Q: What is the target, and which sequences do we start from?
The target's sequence: MSFVVHVADAVLEASGDGTAAAVLHEAGGVERGIWEIEPGTATDIEADEIFVVIEGRATIVIEDGPTLEVGPGDVCVFDKGARTTWHVHERLRKVYQITGSGG
The starting antibody's variable domains, heavy and light: VH: EVQLQQSGPELVKPGASVKISCKASGYPFRRQLLNWMKQSPEKSLEWIGEILISEGETTDNQKFKAKATLTVDKSSSTAYMQLKSLTSEDSAVYYCARQMRQYWGQGTSVTVSS VL: DIVLTQSPASLAVSLGQRATISCRASESLTKDDVTFLQWYQQKPGQPPKVLIYAGSYLASGVPARFSGSGSGTDFSLNIHPVEEDDIAMYFCQQLRRLPPTFGGGTKLEIK

A model of the two together, with the target as the first chain:
């Protein structure tokens, strides 16, 4: 099915921990959607992921890896298994694709 | 509003085991990192470990590796921590939390009494 | 493991005065000018609540009378002016290295 979404206007489902998401498409072990996080610190272990930041700013520190500064228009890529700490400075909204969520 | 709901208080005898649950209300678990903490009666906090819900993989604090086992049941959106071979030193409040953020579960009190 | 040493263990402060709580780490909590320290407040019967993240940033809804400062191994939480609602336990936590560790806590009371 083909459709268009204006990212800034998308209604996301809140998870109650300061994050929210909408899954736009899911097929063949690939998930695509919009994700948002309010300011704060979060730790995570990442999937194989590419995303583009639409709004907001964050510093992402990869354990034994680089420190990434991301803001609107930036594309970021994670390899599966990267241990990250996110310091979100301004509410961040991204469009993402994640591979391997089923595997 | 989504919250983490933990199982109720446990009063158990030394040598027994107990299994504590942590369930997200309103949403099934997605890819997320769930953490467990112990708070002793003197208020000190210790990290027990974490579990990646989508894959069941854990990273354990070595101090608790023989004491605690972390698991998940994706079909019920519930994470579990099993504590075994209980002693009075295991008497504490245990918390679950997503991604080390602001919202923790309400805590589960475990009292080990002879 | 990174050891966090909080001081004092207990603190009594008059309403309207300043409370200062220290947290010292056994190794640096700063990498690339990013600070891996959080401060928590815990009121009786409740789980801990984040007050300060990344050393100095206020969490959502936290009043500006709370502030965090420091770098490297030495950090402080300041409360000024102290209000009755601030009676609680306060903890620092590091997220620089696994396992994440907590300070021993500071009990704040009103004189």
């Amino acid at each position: 099915m083909s459709f268009v979404v204006h990212v800034a206007d998308a209604v996301l489902e809140a998870s109650g921990d300061g994050t929210a998401a909408a899954v736009l498409h899911e097929a063949g072990g690939v998930e695509r959607g919009i994700w948002e996080i309010e300011p704060g610190t979060a730790t995570d272990i990442e999937a194989d992921e590419i995303f583009v930041v639409i709004e907001g700013r964050a510093t992402i520190v990869i354990e034994d890896g680089p420190t990434l500064e991301v803001g609107p228009g930036d594309v970021c890529v994670f390899d599966k298994g990267a241990r990250t700490t996110w310091h979100v400075h301004e509410r961040l909204r991204k469009v993402y694709q994640i591979t391997g969520s089923g595997g | 509003e989504v919250q983490l709901q933990q199982s109720g208080p446990e009063l158990v005898k030394p040598g027994a085991s107990v299994k504590i649950s942590c369930k997200a209300s309103g949403y099934p678990f997605r890819r997320q990192l769930l953490n467990w903490m112990k708070q002793s009666p003197e208020k000190s906090l210790e990290w027990i470990g974490e579990i990646l819900i989508s894959e069941g993989e854990t990273t354990d604090n070595q101090k608790f590796k023989a004491k605690a086992t972390l698991t998940v049941d994706k079909s019920s959106s519930t994470a579990y921590m099993q504590l075994k071979s209980l002693t009075s030193e295991d008497s504490a409040v245990y918390y679950c939390a997503r991604q080390m953020r602001q919202y923790w579960g309400q805590g589960t009190s475990v009292t080990v009494s002879s | 493991d990174i050891v966090l040493t909080q001081s004092p263990a207990s603190l009594a402060v008059s309403l309207g005065q300043r409370a200062t709580i220290s947290c010292r780490a056994s190794e640096s909590l700063t990498k690339d000018d990013v600070t891996f320290l959080q401060w928590y407040q815990q009121k009786p019967g409740q789980p801990p609540k984040v007050l300060i993240y990344a050393g100095s940033y206020l969490a959502s809804g936290v009043p500006a009378r709370f502030s965090g400062s420091g770098s490297g191994t030495d950090f402080s939480l300041n409360i000024h002016p102290v209000e009755e609602d601030d009676i609680a336990m306060y903890f620092c936590q590091q997220l620089r290295r696994l396992p994440p560790t907590f300070g021993g806590g500071t009990k704040l009371e009103i004189k």

A: The target is a cupin domain-containing protein from Actinocorallia; cupins are known for their small β-barrel fold. The binder is an antibody Fv, with each chain numbered straight through from its first residue. Everything here is computed: structures are modelled, and the effect of each swap is read from how favorably a structure prediction model rates the interface, not from an experiment.

Q: What does the site look like?

A: It is mostly strand surface, edged by loops. The heavy chain covers the acidic loop around D17 and the strand from T41 to E46. In the starting model, heavy R98 forms a salt bridge with target D17, heavy R31 hydrogen-bonds to the backbone of I45, and heavy E50 pairs with R83. The light chain covers V61, T67, T85 and H87, with heavy L33 and light V34 and F36 adding greasy contacts.

Q: Take light D32S in CDR-L1 with light L98D in CDR-L3. How does that mutant fare?

A: It is predicted to be strongly deleterious, so the reference stays. Light D32 hydrogen-bonds to target T67, and light L98 packs against R83. The model places neither replacement confidently, so no new contacts can be read. One likely factor is that serine is shorter than aspartate and uncharged, but the two swaps can't be separated.

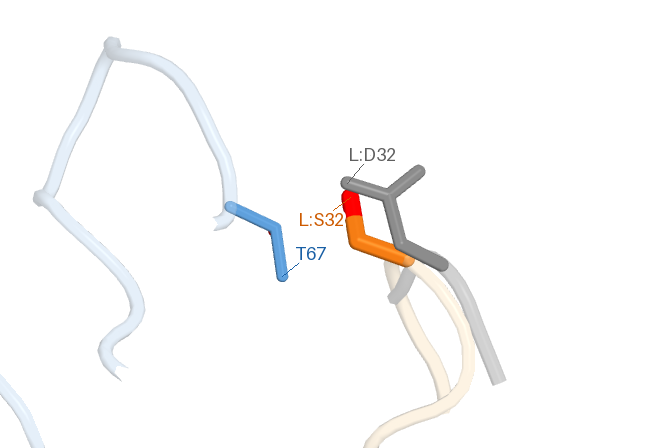
Light D32S near target T67, with the variant laid onto the earlier design's pose; the old side chain is gray, the new one orange and the target blue. Each close-up shows one of several predicted models, with close polar atoms joined by dashes; some don't hold up in repeat predictions, and the text doesn't count them.

Q: And heavy R98Y in CDR-H3 with light L98V in CDR-L3?

A: This pair is predicted to be strongly deleterious too, and the reference is unchanged. Heavy R98 bonds to target S15 and pairs with the acid D17; tyrosine has no positive charge to offer D17, which probably hurts. Light L98V also trims a side chain that packs on R83, and neither new residue is placed reliably.

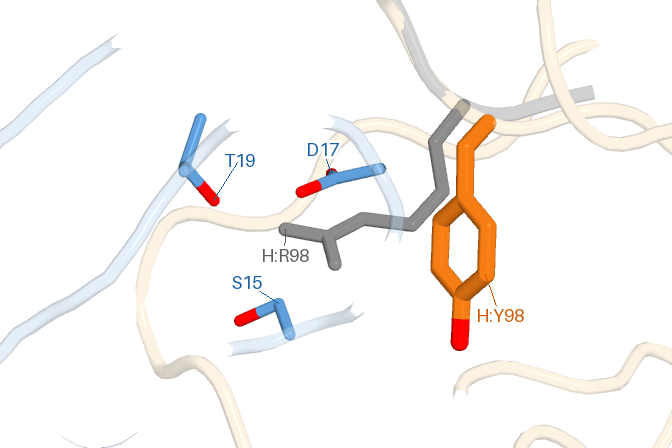
Heavy R98Y beside target S15, D17 and T19.

Q: What about heavy M100I in CDR-H3 with light Y57H in CDR-L2?

A: The mutant is predicted to be deleterious, though less severely, and the reference holds. Heavy M100 only grazes target T41 and T43, while I100 packs on T19 and A42. Heavy Q99 also gains a hydrogen bond to T43. Light Y57 has a slight contact with H89 that H57 doesn't keep. The heavy-chain gains don't explain the decline.

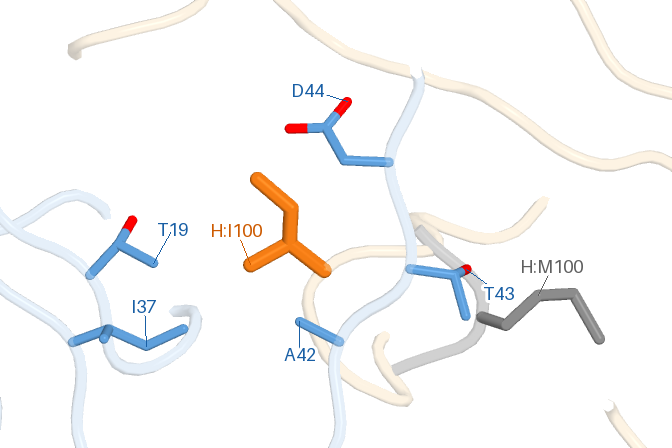
Heavy M100I near target T19, I37, A42, T43 and D44, with the old binder laid onto the new pose.

Q: Now heavy Y27F in CDR-H1 with heavy R98I in CDR-H3?

A: It is predicted to be strongly deleterious; the reference remains. Heavy Y27 packs on target S15, and heavy R98 again supplies the charge facing D17. Isoleucine, like tyrosine at that position, is uncharged, so losing the salt bridge is a plausible cause. The model settles on no reliable position for either new side chain, and Y27F may contribute.

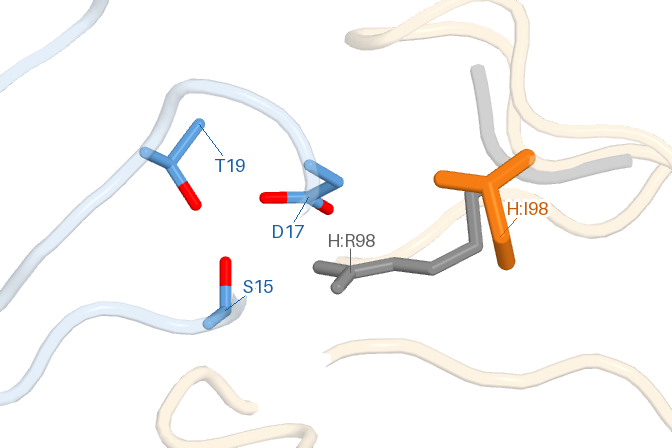
Heavy R98I beside target S15, D17 and T19.

Q: Heavy F29S, alone, in CDR-H1?

A: This swap is predicted to be beneficial, and the mutant becomes the reference. Neither F29 nor S29 holds a steady contact with the target. Elsewhere, the backbone of light T35 gains a hydrogen bond to target H87, while heavy Y103 stops packing on D17. Those small shifts don't clearly account for the gain.

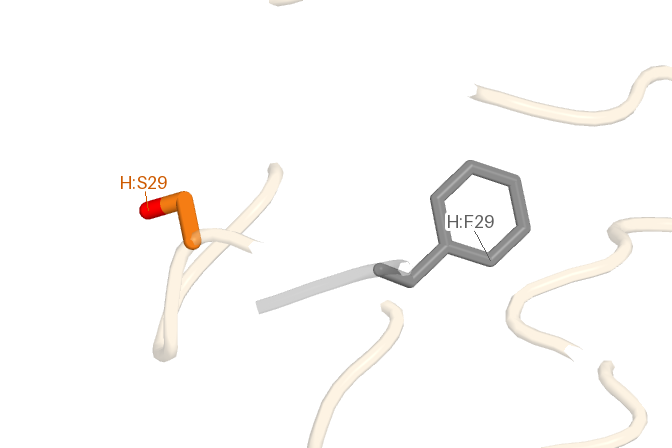
Heavy F29S, with the old binder laid onto the new pose; no target residue is close enough to be drawn.

Q: On that reference, heavy R31K in CDR-H1 with light D32Y in CDR-L1?

A: The prediction is strongly deleterious, and F29S alone stays the reference. Heavy R31 hydrogen-bonds to the backbone of target I45 and packs on A47; light D32 bonds to T67. Both contacts lack a trustworthy replacement in the model. Lysine keeps the positive charge, so charge alone can't explain the result, and the bulkier, uncharged light Y32 may share the blame.

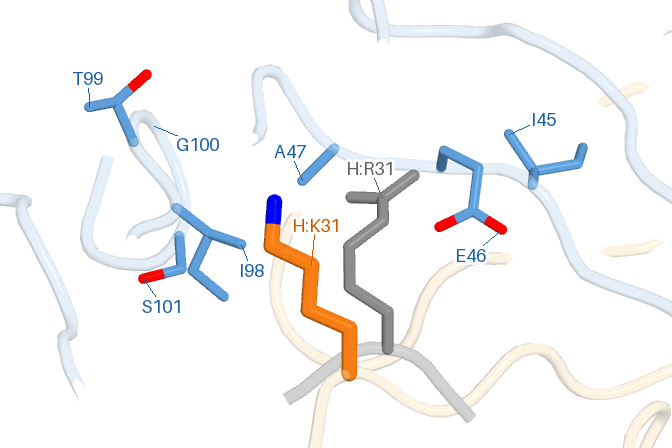
Heavy R31K near target I45, E46, A47, I98, T99, G100 and S101.

Q: Heavy G26M in CDR-H1 with light A54N in CDR-L2?

A: Together they are predicted to be strongly deleterious, leaving the reference alone. Light N54 still packs on target H87, as A54 does. Heavy G26 has only a faint contact with A14, and M26 has none that lasts. Heavy M100, R101 and Y103 pick up contacts, but heavy Q99 loses its backbone pairing with T43 and its packing on A42. This mixed picture doesn't explain so large a drop.

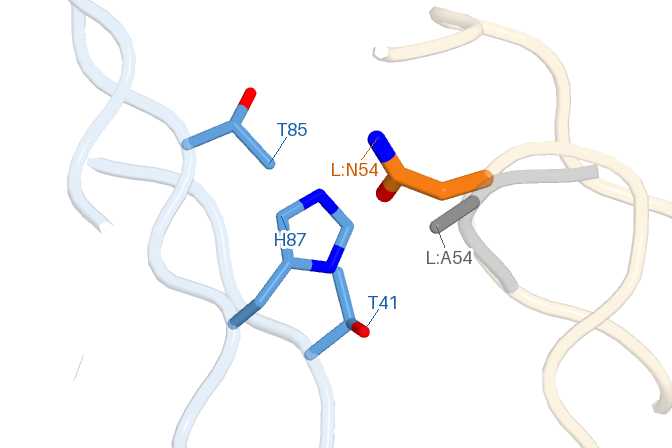
Light A54N near target T41, T85 and H87, with the old binder laid onto the new pose.

Q: Heavy M100E in CDR-H3 with light Y57K in CDR-L2?

A: This mutant is predicted to be beneficial, and both swaps join the reference. Heavy E100 packs on target T41, A42 and T43 and hydrogen-bonds to the backbone of T43, where M100 has only slight contacts. A polar side chain that can hydrogen-bond probably suits this spot. Heavy R98 also gains a salt bridge with D44, although heavy Q99 gives up its contacts with A42 and T43. Light K57 touches H89 less than Y57 does, and its own effect isn't isolated.

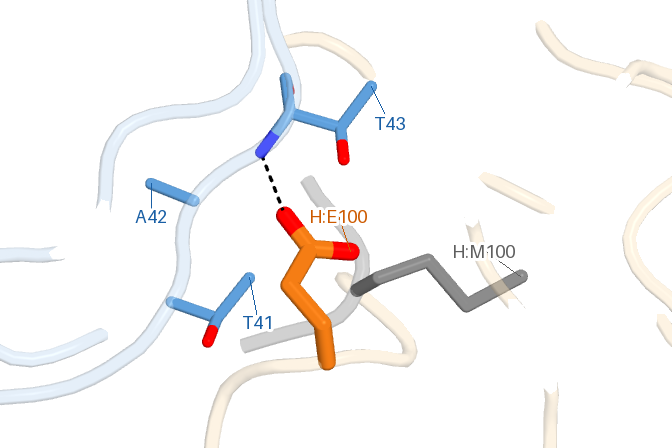
Heavy M100E against target T41, A42 and T43.

Q: Heavy R101E in CDR-H3 with light T35V in CDR-L1?

A: It is predicted to be strongly deleterious, and the reference stands. Heavy R101 hydrogen-bonds to the backbone of target D17, E38 and T41 and packs on I37 and A42; E101 keeps no steady contact. Putting a negative charge near D17 and E38 is a likely problem. The R98 salt bridge with D44 goes as well, while light V35 touches H87 as lightly as T35.

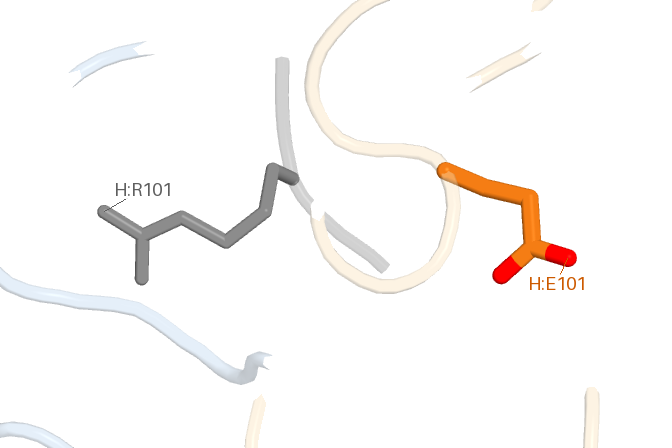
Heavy R101E, with the old binder laid onto the new pose; no target residue is close enough to be drawn.

Q: Heavy G26P in CDR-H1 with heavy E100H in CDR-H3?

A: The pair is predicted to be strongly deleterious, so E100 and G26 remain. Heavy E100 is the residue that packs on target T41 to T43 and bonds to the T43 backbone, and H100 has no dependable placement. Proline is far more rigid than glycine, which may disturb the loop, but the two effects are tangled.

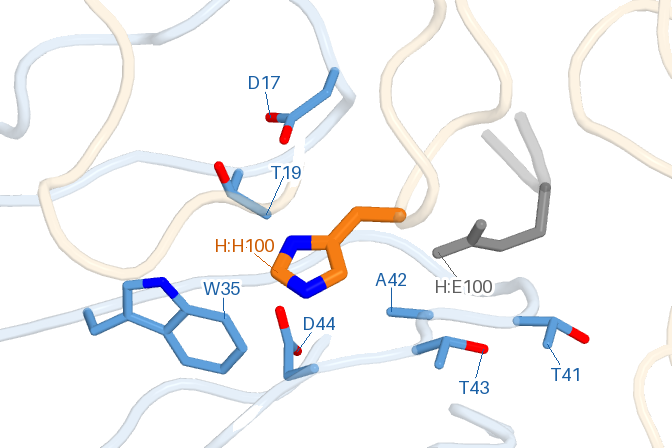
Heavy E100H near target D17, T19, W35, T41, A42, T43 and D44, with the variant laid onto the earlier design's pose.

Q: Heavy R31S in CDR-H1 with light Y53G, a framework position beside CDR-L2?

A: Again the prediction is strongly deleterious, with no change to the reference. Heavy R31 reaches the backbone of target I45 and packs on A47, while light Y53 packs on G40. Both swaps remove most of a large side chain, so lost contact area is a reasonable guess. The model gives no firm position for either replacement.

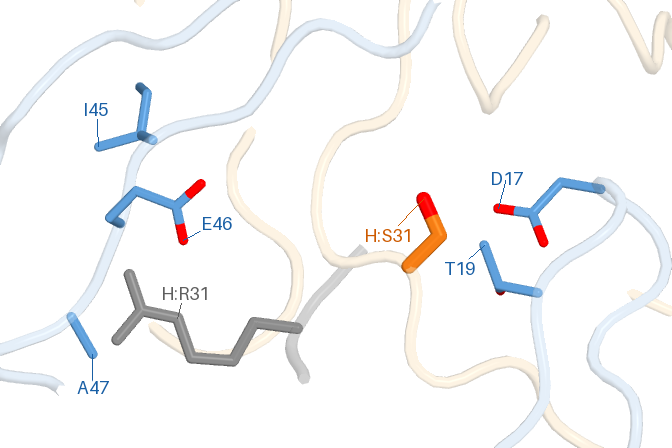
Heavy R31S near target D17, T19, I45, E46 and A47, with the variant laid onto the earlier design's pose.

Q: Heavy Q99S, alone, in CDR-H3?

A: This swap is predicted to be neutral, and the reference keeps Q99. In the current reference Q99 has no steady contact with the target, and neither does S99, which fits the lack of effect.

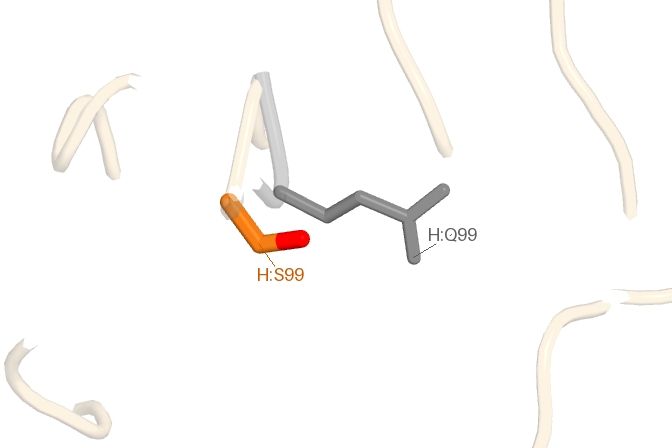
Heavy Q99S; no target residue is close enough to be drawn.

Q: Heavy R30E in CDR-H1 with heavy Y103Q in CDR-H3?

A: That mutant is predicted to be strongly deleterious, and the reference is retained. Heavy R30 lies close to target E31 and W35, so a glutamate there would probably meet like charge. Heavy Y103 packs on G16 and D17 and bonds to the backbone of S15, contacts that Q103 isn't confidently shown to replace.

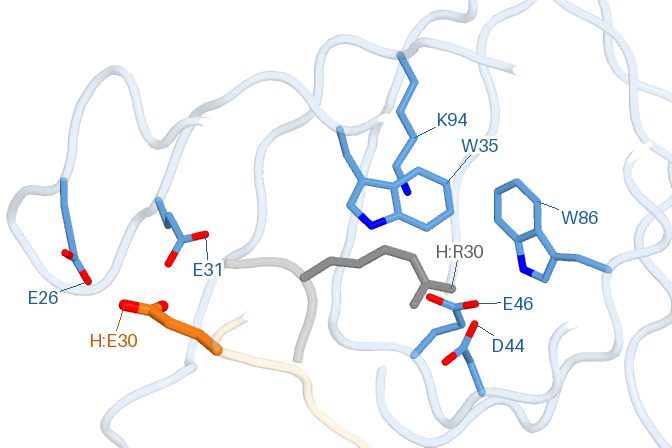
Heavy R30E near target E26, E31, W35, D44, E46, W86 and K94, with the variant laid onto the earlier design's pose.

Q: Light F36L in CDR-L1 with light A59M in CDR-L2?

A: Together they are predicted to be beneficial, and both enter the reference. Light L36 still packs on target V61 and T85, so a smaller greasy side chain serves there. Light M59 packs on G40, where A59 has no steady contact; its greater length probably helps. Light Q38 now packs on T41, and heavy E100 adds a bond to T43, while light V34 loses H87. Neither swap can claim the gain alone.

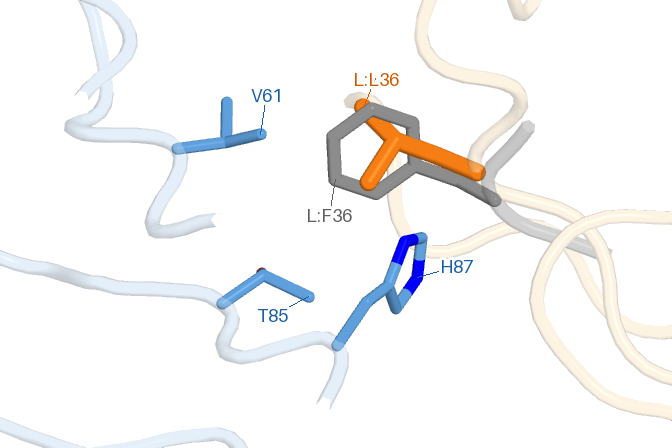
Light F36L against target V61, T85 and H87.

Q: Heavy Q32R in CDR-H1 with light K31F in CDR-L1?

A: It is predicted to be strongly deleterious, and the reference doesn't move. Light K31 packs on target V61 and hydrogen-bonds to the backbone of G65; F31 merely brushes T67, and its side chain can't form that bond. Heavy R32 makes only light contacts, and heavy R98 loses its links to D44 and T43.

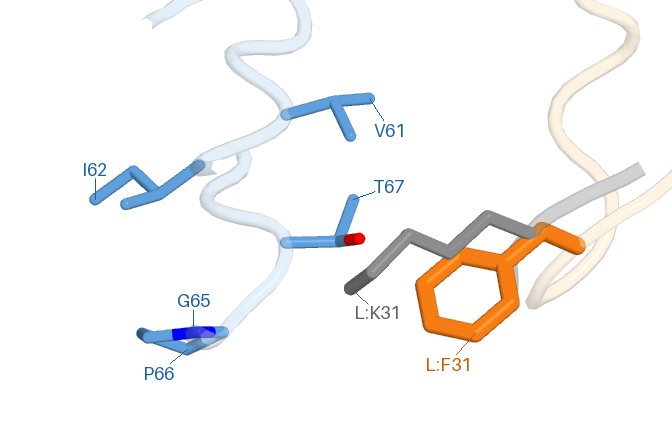
Light K31F near target V61, I62, G65, P66 and T67.

Q: So which design is the overall best?

A: The one carrying heavy F29S and M100E with light Y57K, F36L and A59M. It is predicted to be far better than the start, with a confidently modelled interface.
The final heavy and light sequences: VH: EVQLQQSGPELVKPGASVKISCKASGYPSRRQLLNWMKQSPEKSLEWIGEILISEGETTDNQKFKAKATLTVDKSSSTAYMQLKSLTSEDSAVYYCARQERQYWGQGTSVTVSS VL: DIVLTQSPASLAVSLGQRATISCRASESLTKDDVTLLQWYQQKPGQPPKVLIYAGSKLMSGVPARFSGSGSGTDFSLNIHPVEEDDIAMYFCQQLRRLPPTFGGGTKLEIK

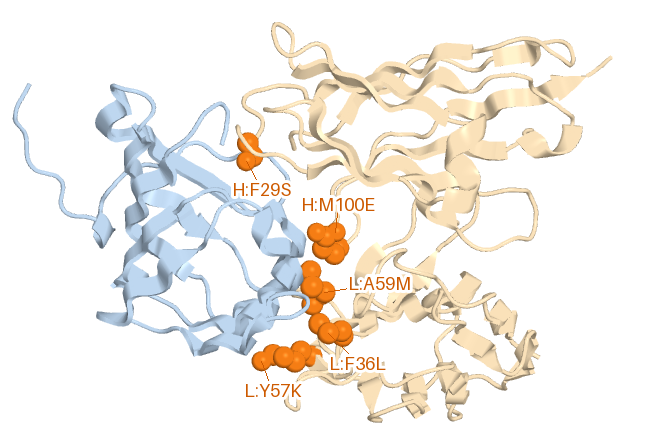
The whole final complex, with the target pale blue, the binder pale orange and the side chains that differ from the start as orange spheres.

Q: What does this target want from a binder?

A: The predictions favor positive charge facing its acidic patches. In the final model, heavy R98 pairs with target D17 and D44, heavy R30 with E26 and E31, and heavy R101 bonds along the backbone of D17, E38 and T41. Every mutant that replaces one of these arginines does much worse, though always alongside a second swap. Heavy R31 looks equally demanding: neither lysine nor serine is tolerated in the pairs tried.

Heavy position 100, facing T41 to T43, favors glutamate over methionine, isoleucine or histidine, again judged only from paired swaps. On the light chain, the model favors keeping K31 for G65 and D32 for T67, with greasy side chains at 36 and 98 against V61, T85 and R83. A methionine at 59 can cover G40.

Avoid acids at heavy 30 and 101, and be wary of replacing heavy G26 or trimming light Y53. Heavy Q99 seems free to change to serine, and serine suits heavy 29 for reasons the contacts don't reveal.